The target is a DUF402 domain-containing protein from an Anaerolineales bacterium.

Target sequence: MRPRATAQSWRIKPMPAQTHALLIAGTYSSQEMQQIALGFIPVDQQDRWFLYFADGWLHVHRSWTGTCIFQLQLTPAEDGGFQTETLIVNRDPAEYRMTDDEYNVALVSYLIDHLLLNRFAELPLPGKMSDADAARHRQHVMGSKPGGSIRLNIVNGQ

Starting nanobody, numbered sequentially along its chain: QVQLQESGGGLVQAGGSLRLSCAASGRTFSIIAMGWFRQAPGKEREFVAAVFTYDGETYNADSVKGRFTISRDNAKNTVSLQMNSLKPEDTAVYYCAAFSFYILEEDEVDYWGQGTQVTVSS

Here is the predicted structure of the unmutated complex.
Amino acid sequence: MRPRATAQSWRIKPMPAQTHALLIAGTYSSQEMQQIALGFIPVDQQDRWFLYFADGWLHVHRSWTGTCIFQLQLTPAEDGGFQTETLIVNRDPAEYRMTDDEYNVALVSYLIDHLLLNRFAELPLPGKMSDADAARHRQHVMGSKPGGSIRLNIVNGQ
Amino acid sequence: QVQLQESGGGLVQAGGSLRLSCAASGRTFSIIAMGWFRQAPGKEREFVAAVFTYDGETYNADSVKGRFTISRDNAKNTVSLQMNSLKPEDTAVYYCAAFSFYILEEDEVDYWGQGTQVTVSS
Repeated sequence: MRPRATAQSWRIKPMPAQTHALLIAGTYSSQEMQQIALGFIPVDQQDRWFLYFADGWLHVHRSWTGTCIFQLQLTPAEDGGFQTETLIVNRDPAEYRMTDDEYNVALVSYLIDHLLLNRFAELPLPGKMSDADAARHRQHVMGSKPGGSIRLNIVNGQ
Repeated sequence: QVQLQESGGGLVQAGGSLRLSCAASGRTFSIIAMGWFRQAPGKEREFVAAVFTYDGETYNADSVKGRFTISRDNAKNTVSLQMNSLKPEDTAVYYCAAFSFYILEEDEVDYWGQGTQVTVSS
């Protein structure tokens, strides 16, 4: 079992004042939440993400700069699992320039599945990329096994 | 991996112009932005300009706004920097940079070119 990440496990920068908040519909089982709560501590320079869970929030950082990209609220559900609530996204253009809500939700879903749950998942790509590899990656996401669909959905975006 | 090759550097008088180019080769499908940093003698490397491959949106450092124009040719995986109204303060080694994420900071750069010298004489 991998070591549990904490705010002191890696270099981090605070979420800046400029943010965007989304209400996100999603659920994780208690077994999945056990893995999510461990977070992810980079092992070498090829690991570009640092994630830790504290006080009901999953904090998502770039490992090389410590830049905070996302904070995802996870709260207990009645069935013994957890549900998502608020996703906070960095909106300081000096720090993070991707402002597409659908893309950012897909990215946080990918990071959880790939890094925390050890599941096959494909990195989301911007909708304007149109080379063969981008088309192939989209096709895999759309037609994959049950874990290949995006599990987190924007509540207010319909 | 990705290799970056700069060209177009040289010596120019103040007020003059130069055009830098950078060609990317290798596994370039992962590149989402390309741009330029520069380093003057005794100074830290600083951001100059970048362009995103997915929408063509450009960003310039304040010190070069209105004078430098970055452009891309995605079919050739090439980015160019048109530098006008050059000043002695623009003298530096100019480095091509490629990004695979949406942060344009030096420490997020995935691939660097070798650099090309630009010298602006007074």

None of these binders has been made or tested, so every structure and binding effect here is a prediction.

Our first mutant carries Y102F, in the binder's CDR3, and it is predicted to bind better. Tyr102 lies against the target's Tyr96, Met98, Tyr103 and Pro126, and its backbone hydrogen-bonds to that of target Arg97. Phenylalanine keeps all of this, so the contacts don't explain the gain, though a greasy patch may prefer a ring without a hydroxyl. This mutant becomes the incumbent, the best design so far and the one we build on.

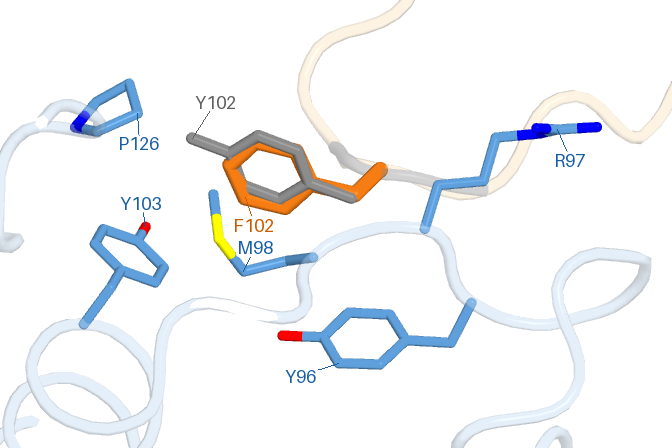
Y102F beside target Tyr96, Arg97, Met98, Tyr103 and Pro126, with the old side chain gray, the new one orange and target residues blue. In every panel, a dashed line is a polar contact in that particular model; the text counts only contacts that most of the models share.

Two residues along, L104V is predicted to destabilize the complex severely. The binder's Leu104 rests against target Arg97, and with valine there is no reliable pose to inspect. Perhaps, in this version of the loop, the shorter side chain cannot reach the arginine. We keep leucine.

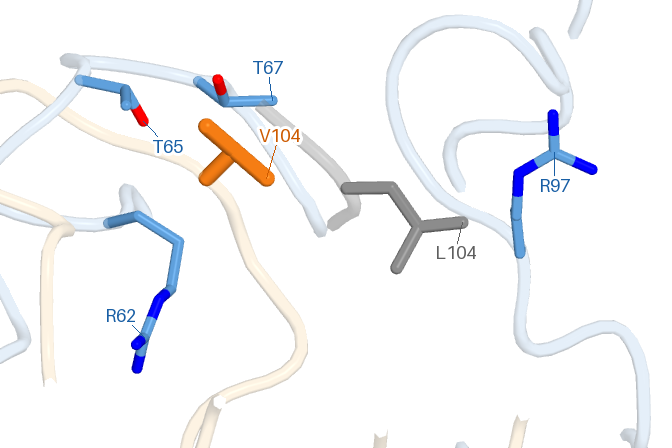
L104V overlaid on the incumbent's pose, near target Arg62, Thr65, Thr67 and Arg97.

Next come F52V and F101L together, and the pair is predicted to bind far worse. Phe52, in CDR2, leans on target Arg97, while Phe101, in CDR3, nestles among target Trp49, Arg62, Ile69, Tyr96 and Leu107. Both aromatic rings are gone and the binder's placement becomes uncertain, but this mutant cannot tell us which loss matters.

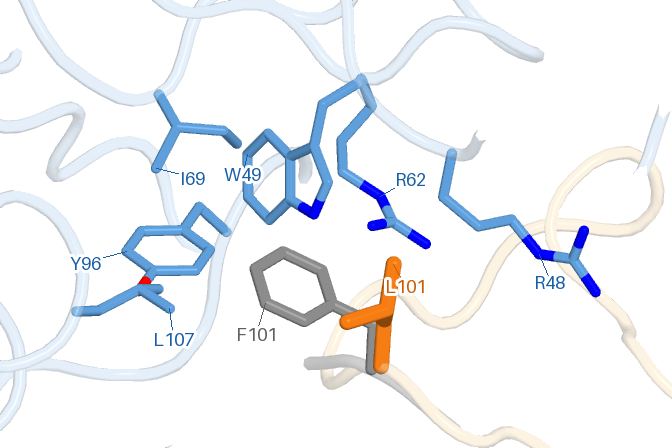
F101L overlaid on the incumbent's pose, among target Arg48, Trp49, Arg62, Ile69, Tyr96 and Leu107.

Combining F101E with I103Y is predicted to diminish binding sharply. Glutamate brings a charge to the largely hydrophobic pocket that holds Phe101, and tyrosine adds bulk where the binder's Ile103 meets target Arg62, Thr67 and Glu95. Either could be disruptive, and no trustworthy pose emerges to settle it.

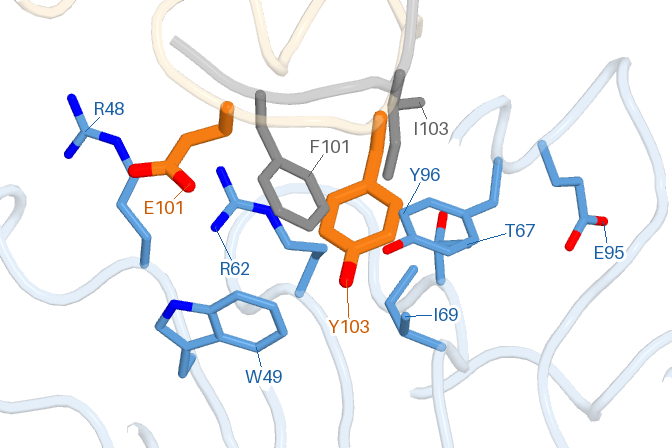
F101E and I103Y overlaid on the incumbent's pose, with target Arg48, Trp49, Arg62, Thr67, Ile69, Glu95 and Tyr96.

Now take F101L alone: it is predicted to bind much worse, again without a dependable pose. So this mutation suffices to do the damage, even with the binder's Phe52 intact. Leucine is hydrophobic, but probably cannot replace a flat ring among the target's Trp49, Arg62 and Tyr96.

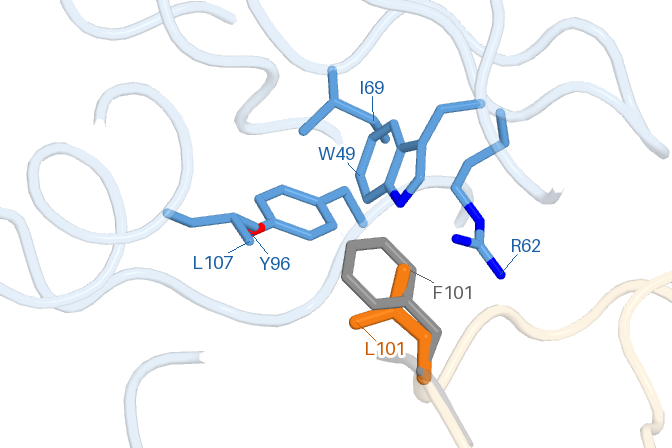
F101L overlaid on the incumbent's pose, among target Trp49, Arg62, Ile69, Tyr96 and Leu107.

With F101S, the complex is predicted to be strongly destabilized. The binder finds no convincing position, and small, polar serine would presumably leave the space between target Trp49, Ile69 and Tyr96 mostly empty.

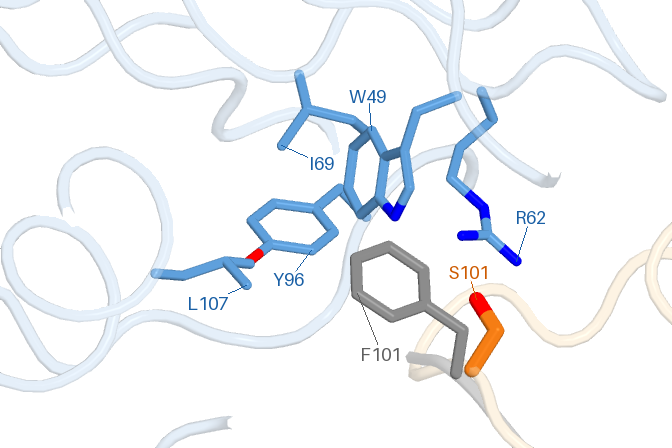
F101S overlaid on the incumbent's pose, among target Trp49, Arg62, Ile69, Tyr96 and Leu107.

F101Y is predicted to bind far worse as well, with its pose unresolved. The ring is still there, so aromatic character alone is not enough. The pocket seems to want phenylalanine's particular shape, with no room or partner for a hydroxyl. Phe101 stays.

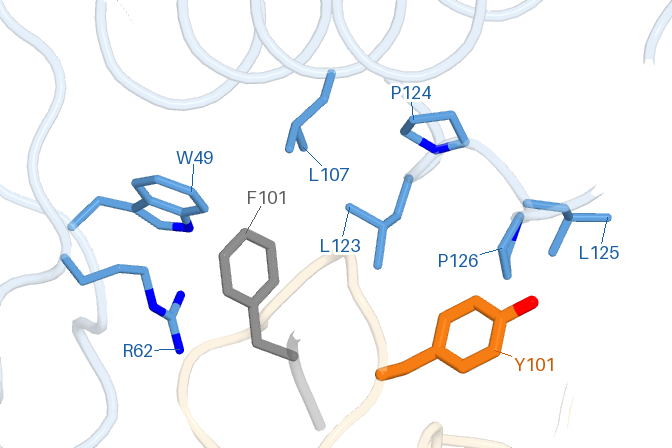
F101Y overlaid on the incumbent's pose, near target Trp49, Arg62, Leu107 and Leu123 through Pro126.

Back along CDR3, I103T with E105L is predicted to boost binding. Thr103 gives up isoleucine's contacts with target Arg62 and Thr67, but stays against Glu95 and hydrogen-bonds to its backbone. Leu105 forfeits glutamate's salt bridge with target Lys13 and only grazes that residue, Thr65, Thr67 and Ala94. Meanwhile the binder's Glu108 gains a backbone hydrogen bond to target Arg48. The new hydrogen bonds may outweigh the lost ion pair, though we cannot divide the credit between the mutations. Both go into the new incumbent.

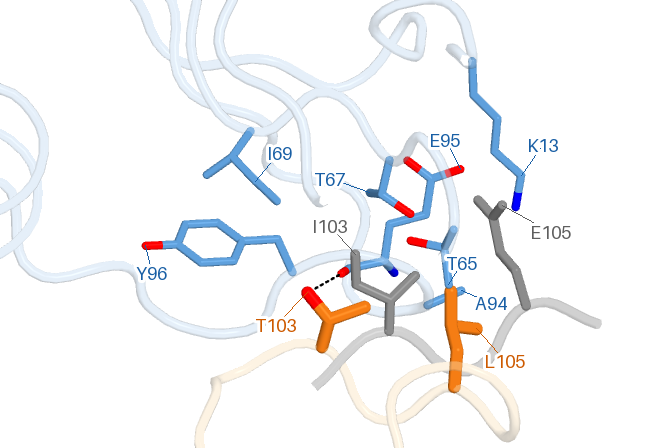
I103T and E105L with target Lys13, Thr65, Thr67, Ile69, Ala94, Glu95 and Tyr96.

Over in CDR2, Y54E is predicted to diminish binding greatly. Tyr54 covers the target's Met98 and Pro126, nonpolar side chains that likely suit a ring better than a carboxylate. The mutant cannot be placed with confidence, and we leave it behind.

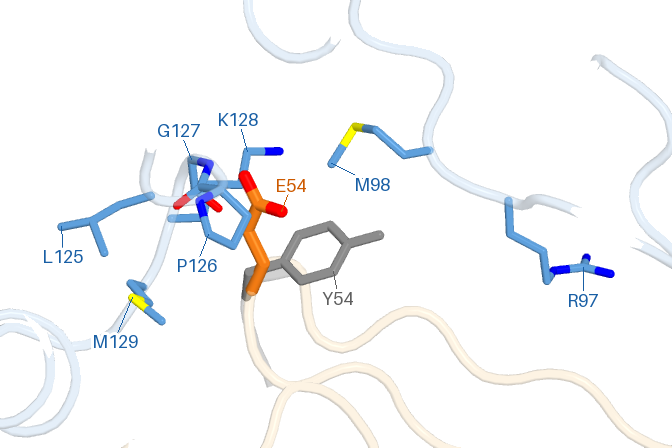
Y54E overlaid on the incumbent's pose, near target Arg97, Met98 and Leu125 through Met129.

At the far end of CDR3, V109D plus D110R is predicted to bind far worse. Val109 only brushes target Trp64, but Asp110 forms a salt bridge with target Arg48. Reversing that charge would turn attraction into repulsion. That is a plausible cause, although the pose is uncertain and the mutations come as a pair.

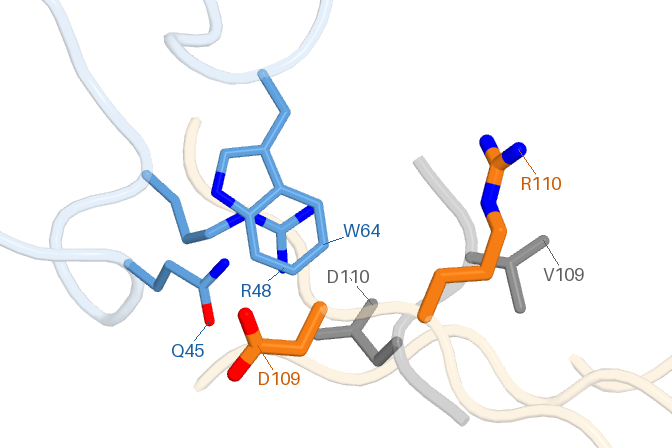
V109D and D110R overlaid on the incumbent's pose, near target Gln45, Arg48 and Trp64.

Y59D and E108N together are predicted to destabilize the complex badly, leaving no reliable pose. Tyr59, in CDR2, lies along target Arg97. The binder's Glu108 forms salt bridges with target Arg48 and Arg62 and hydrogen-bonds to Thr65. Shorter, neutral asparagine cannot make those salt bridges, though losing the tyrosine may matter too.

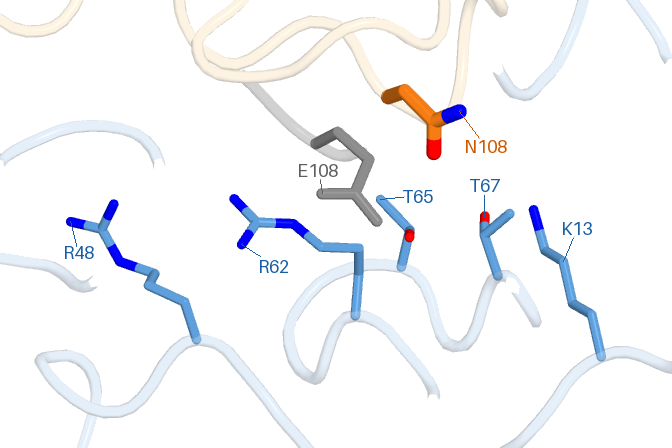
E108N with target Lys13, Arg48, Arg62, Thr65 and Thr67.

F102P is predicted to leave binding about the same. Proline keeps the contacts with target Tyr96 and Met98 and the backbone bond to Arg97, but no longer reaches target Tyr103 or Pro126. Elsewhere, the binder's Tyr54 gains a hydrogen bond to the Arg97 backbone and Leu105 settles against target Glu95, while Phe101 loses touch with target Leu107 and Thr103 rests less closely on Glu95. Gains and losses appear to cancel, and the incumbent stands.

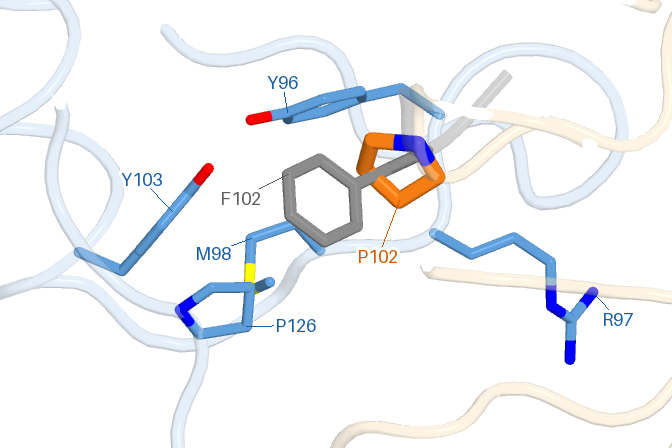
F102P beside target Tyr96, Arg97, Met98, Tyr103 and Pro126.

Put F102P together with L104V, and the mutant is predicted to bind better. Proline makes the same trade as before. Val104 abandons leucine's contact with target Arg97 and sits against Ala94, backbone hydrogen-bonded to backbone. The binder's Thr103 also bonds to the Ala94 backbone, Leu105 closes in on that alanine, and Tyr54 bonds to the Arg97 backbone, although Glu108 loses its backbone bond to Arg48.

Remember that proline alone is neutral, and that valine is predicted to be very harmful in the earlier loop with Phe102, Ile103 and Glu105. Context evidently matters: proline may shape CDR3 so that valine can approach the target's backbone. This is our new incumbent.

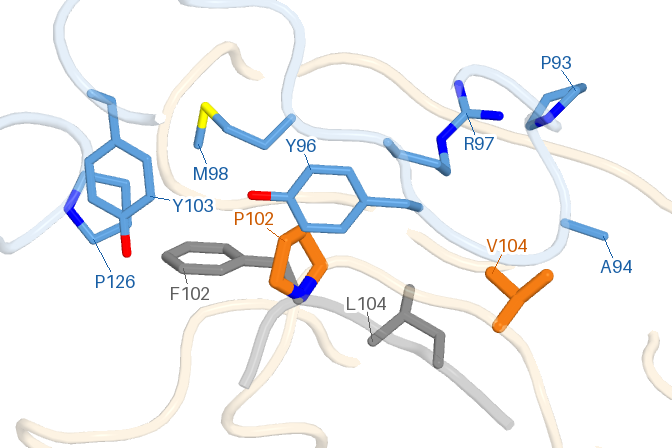
F102P and L104V with target Pro93, Ala94, Tyr96, Arg97, Met98, Tyr103 and Pro126.

For Y54R with D107R, binding is predicted to be much worse. Arg54 makes a salt bridge with target Asp100 and touches Gly127, but sacrifices tyrosine's contacts with Met98 and Pro126 and its bond to the Arg97 backbone. The binder's residue 107 skims target Trp64 and Thr65 either way. The new salt bridge apparently cannot repay the lost ring, though added positive charge at 107 could also contribute.

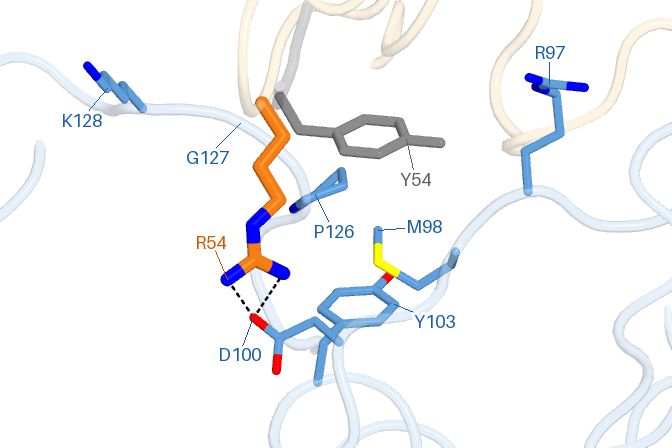
Y54R near target Arg97, Met98, Asp100, Tyr103, Pro126, Gly127 and Lys128.

P102F paired with V104M is predicted to diminish binding steeply. Phe102 regains target Tyr103 and Pro126, but Met104 loses valine's hold on Ala94 and makes only glancing contact with Glu95 and Arg97. The hydrogen bonds from the binder's Tyr54 to Arg97 and Thr103 to Ala94 vanish too. This suggests that backbone bonding is worth more here than extra side-chain contact.

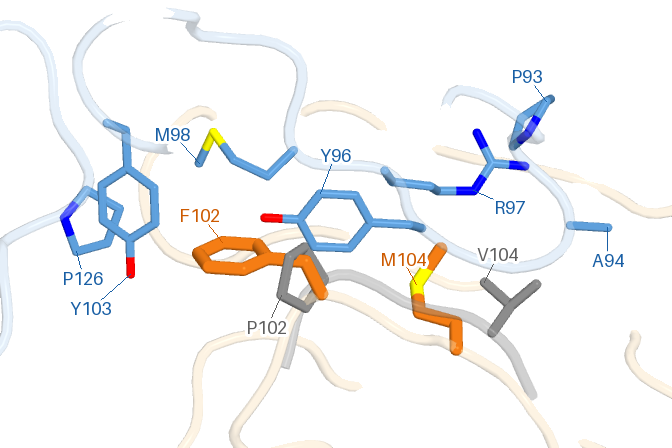
P102F and V104M with target Pro93, Ala94, Tyr96, Arg97, Met98, Tyr103 and Pro126.

A mutant with Y54E and L105K is predicted to bind far worse. Glu54 touches target Pro126 and Gly127 but loses Met98 and the Arg97 backbone bond. Lys105 still lies against target Ala94 and Glu95, yet brings positive charge close to Lys13. Both changes look unfavorable, and a new salt bridge from the binder's Glu57 to Arg97 does not compensate.

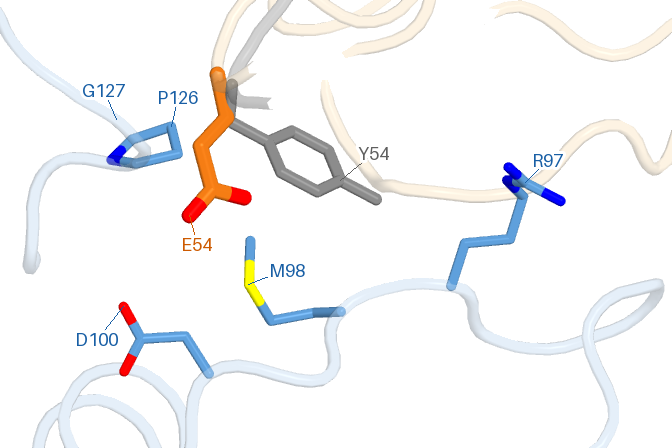
Y54E near target Arg97, Met98, Asp100, Pro126 and Gly127.

D107E makes no appreciable difference to predicted binding. Both acids sit at the fringe of the interface, scarcely meeting target Trp64 and Thr65, so the extra length seems to find nothing to do. We keep Asp107.

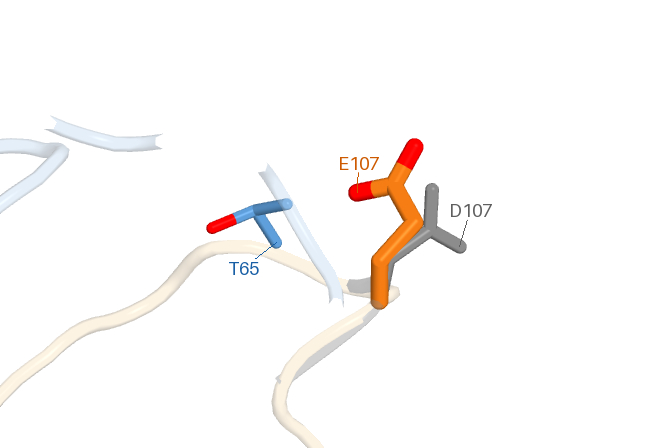
D107E beside target Thr65.

F29L with P102W is predicted to destabilize the complex considerably. In CDR1, leucine preserves phenylalanine's contact with Arg136, on a target helix. Trp102 reaches target Tyr103 and Pro126, but the binder's Tyr54 loses Met98 and its Arg97 bond, and Thr103 loses its Ala94 bond. Those same losses accompany the mutant that restores Phe102, which points toward the removal of proline without ruling out F29L.

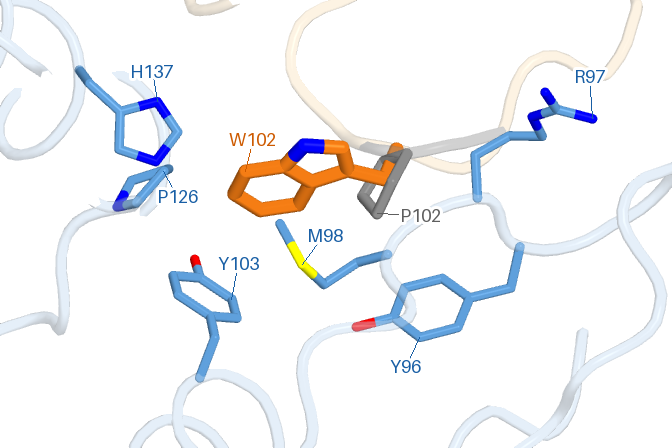
P102W with target Tyr96, Arg97, Met98, Tyr103, Pro126 and His137.

The best design, then, carries Y102P, I103T, L104V and E105L, all in CDR3. It has a confidently modelled interface and is predicted to bind far better than the start.

Final sequence: QVQLQESGGGLVQAGGSLRLSCAASGRTFSIIAMGWFRQAPGKEREFVAAVFTYDGETYNADSVKGRFTISRDNAKNTVSLQMNSLKPEDTAVYYCAAFSFPTVLEDEVDYWGQGTQVTVSS

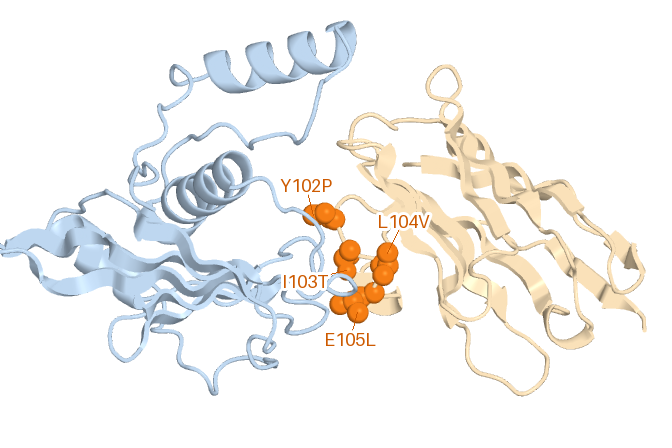
The whole final complex, with the target pale blue, the binder pale orange and side chains that differ from the start as orange spheres.

So what does this target want? The predictions favor phenylalanine at binder position 101, against the target's strand residues Trp49, Arg62 and Ile69 and its loop residue Tyr96; leucine, serine and even tyrosine fare poorly. They favor Pro102, Thr103, Val104 and Leu105 as a set, laid along the target loop from Ala94 to Met98 and hydrogen-bonded to its backbone. In CDR2, they favor Tyr54 over target Met98 and Pro126. They also support keeping the acids Glu108 and Asp110 facing target Arg48 and Arg62, and the rings of Phe52 and Tyr59 beside Arg97, though none of these is varied alone.

The predictions argue against a charge at binder position 54 and, more tentatively, against positive charge near target Lys13 or Arg48, or a large ring at 102 once Val104 is in place. Throughout, they favor judging a CDR3 residue together with its neighbors.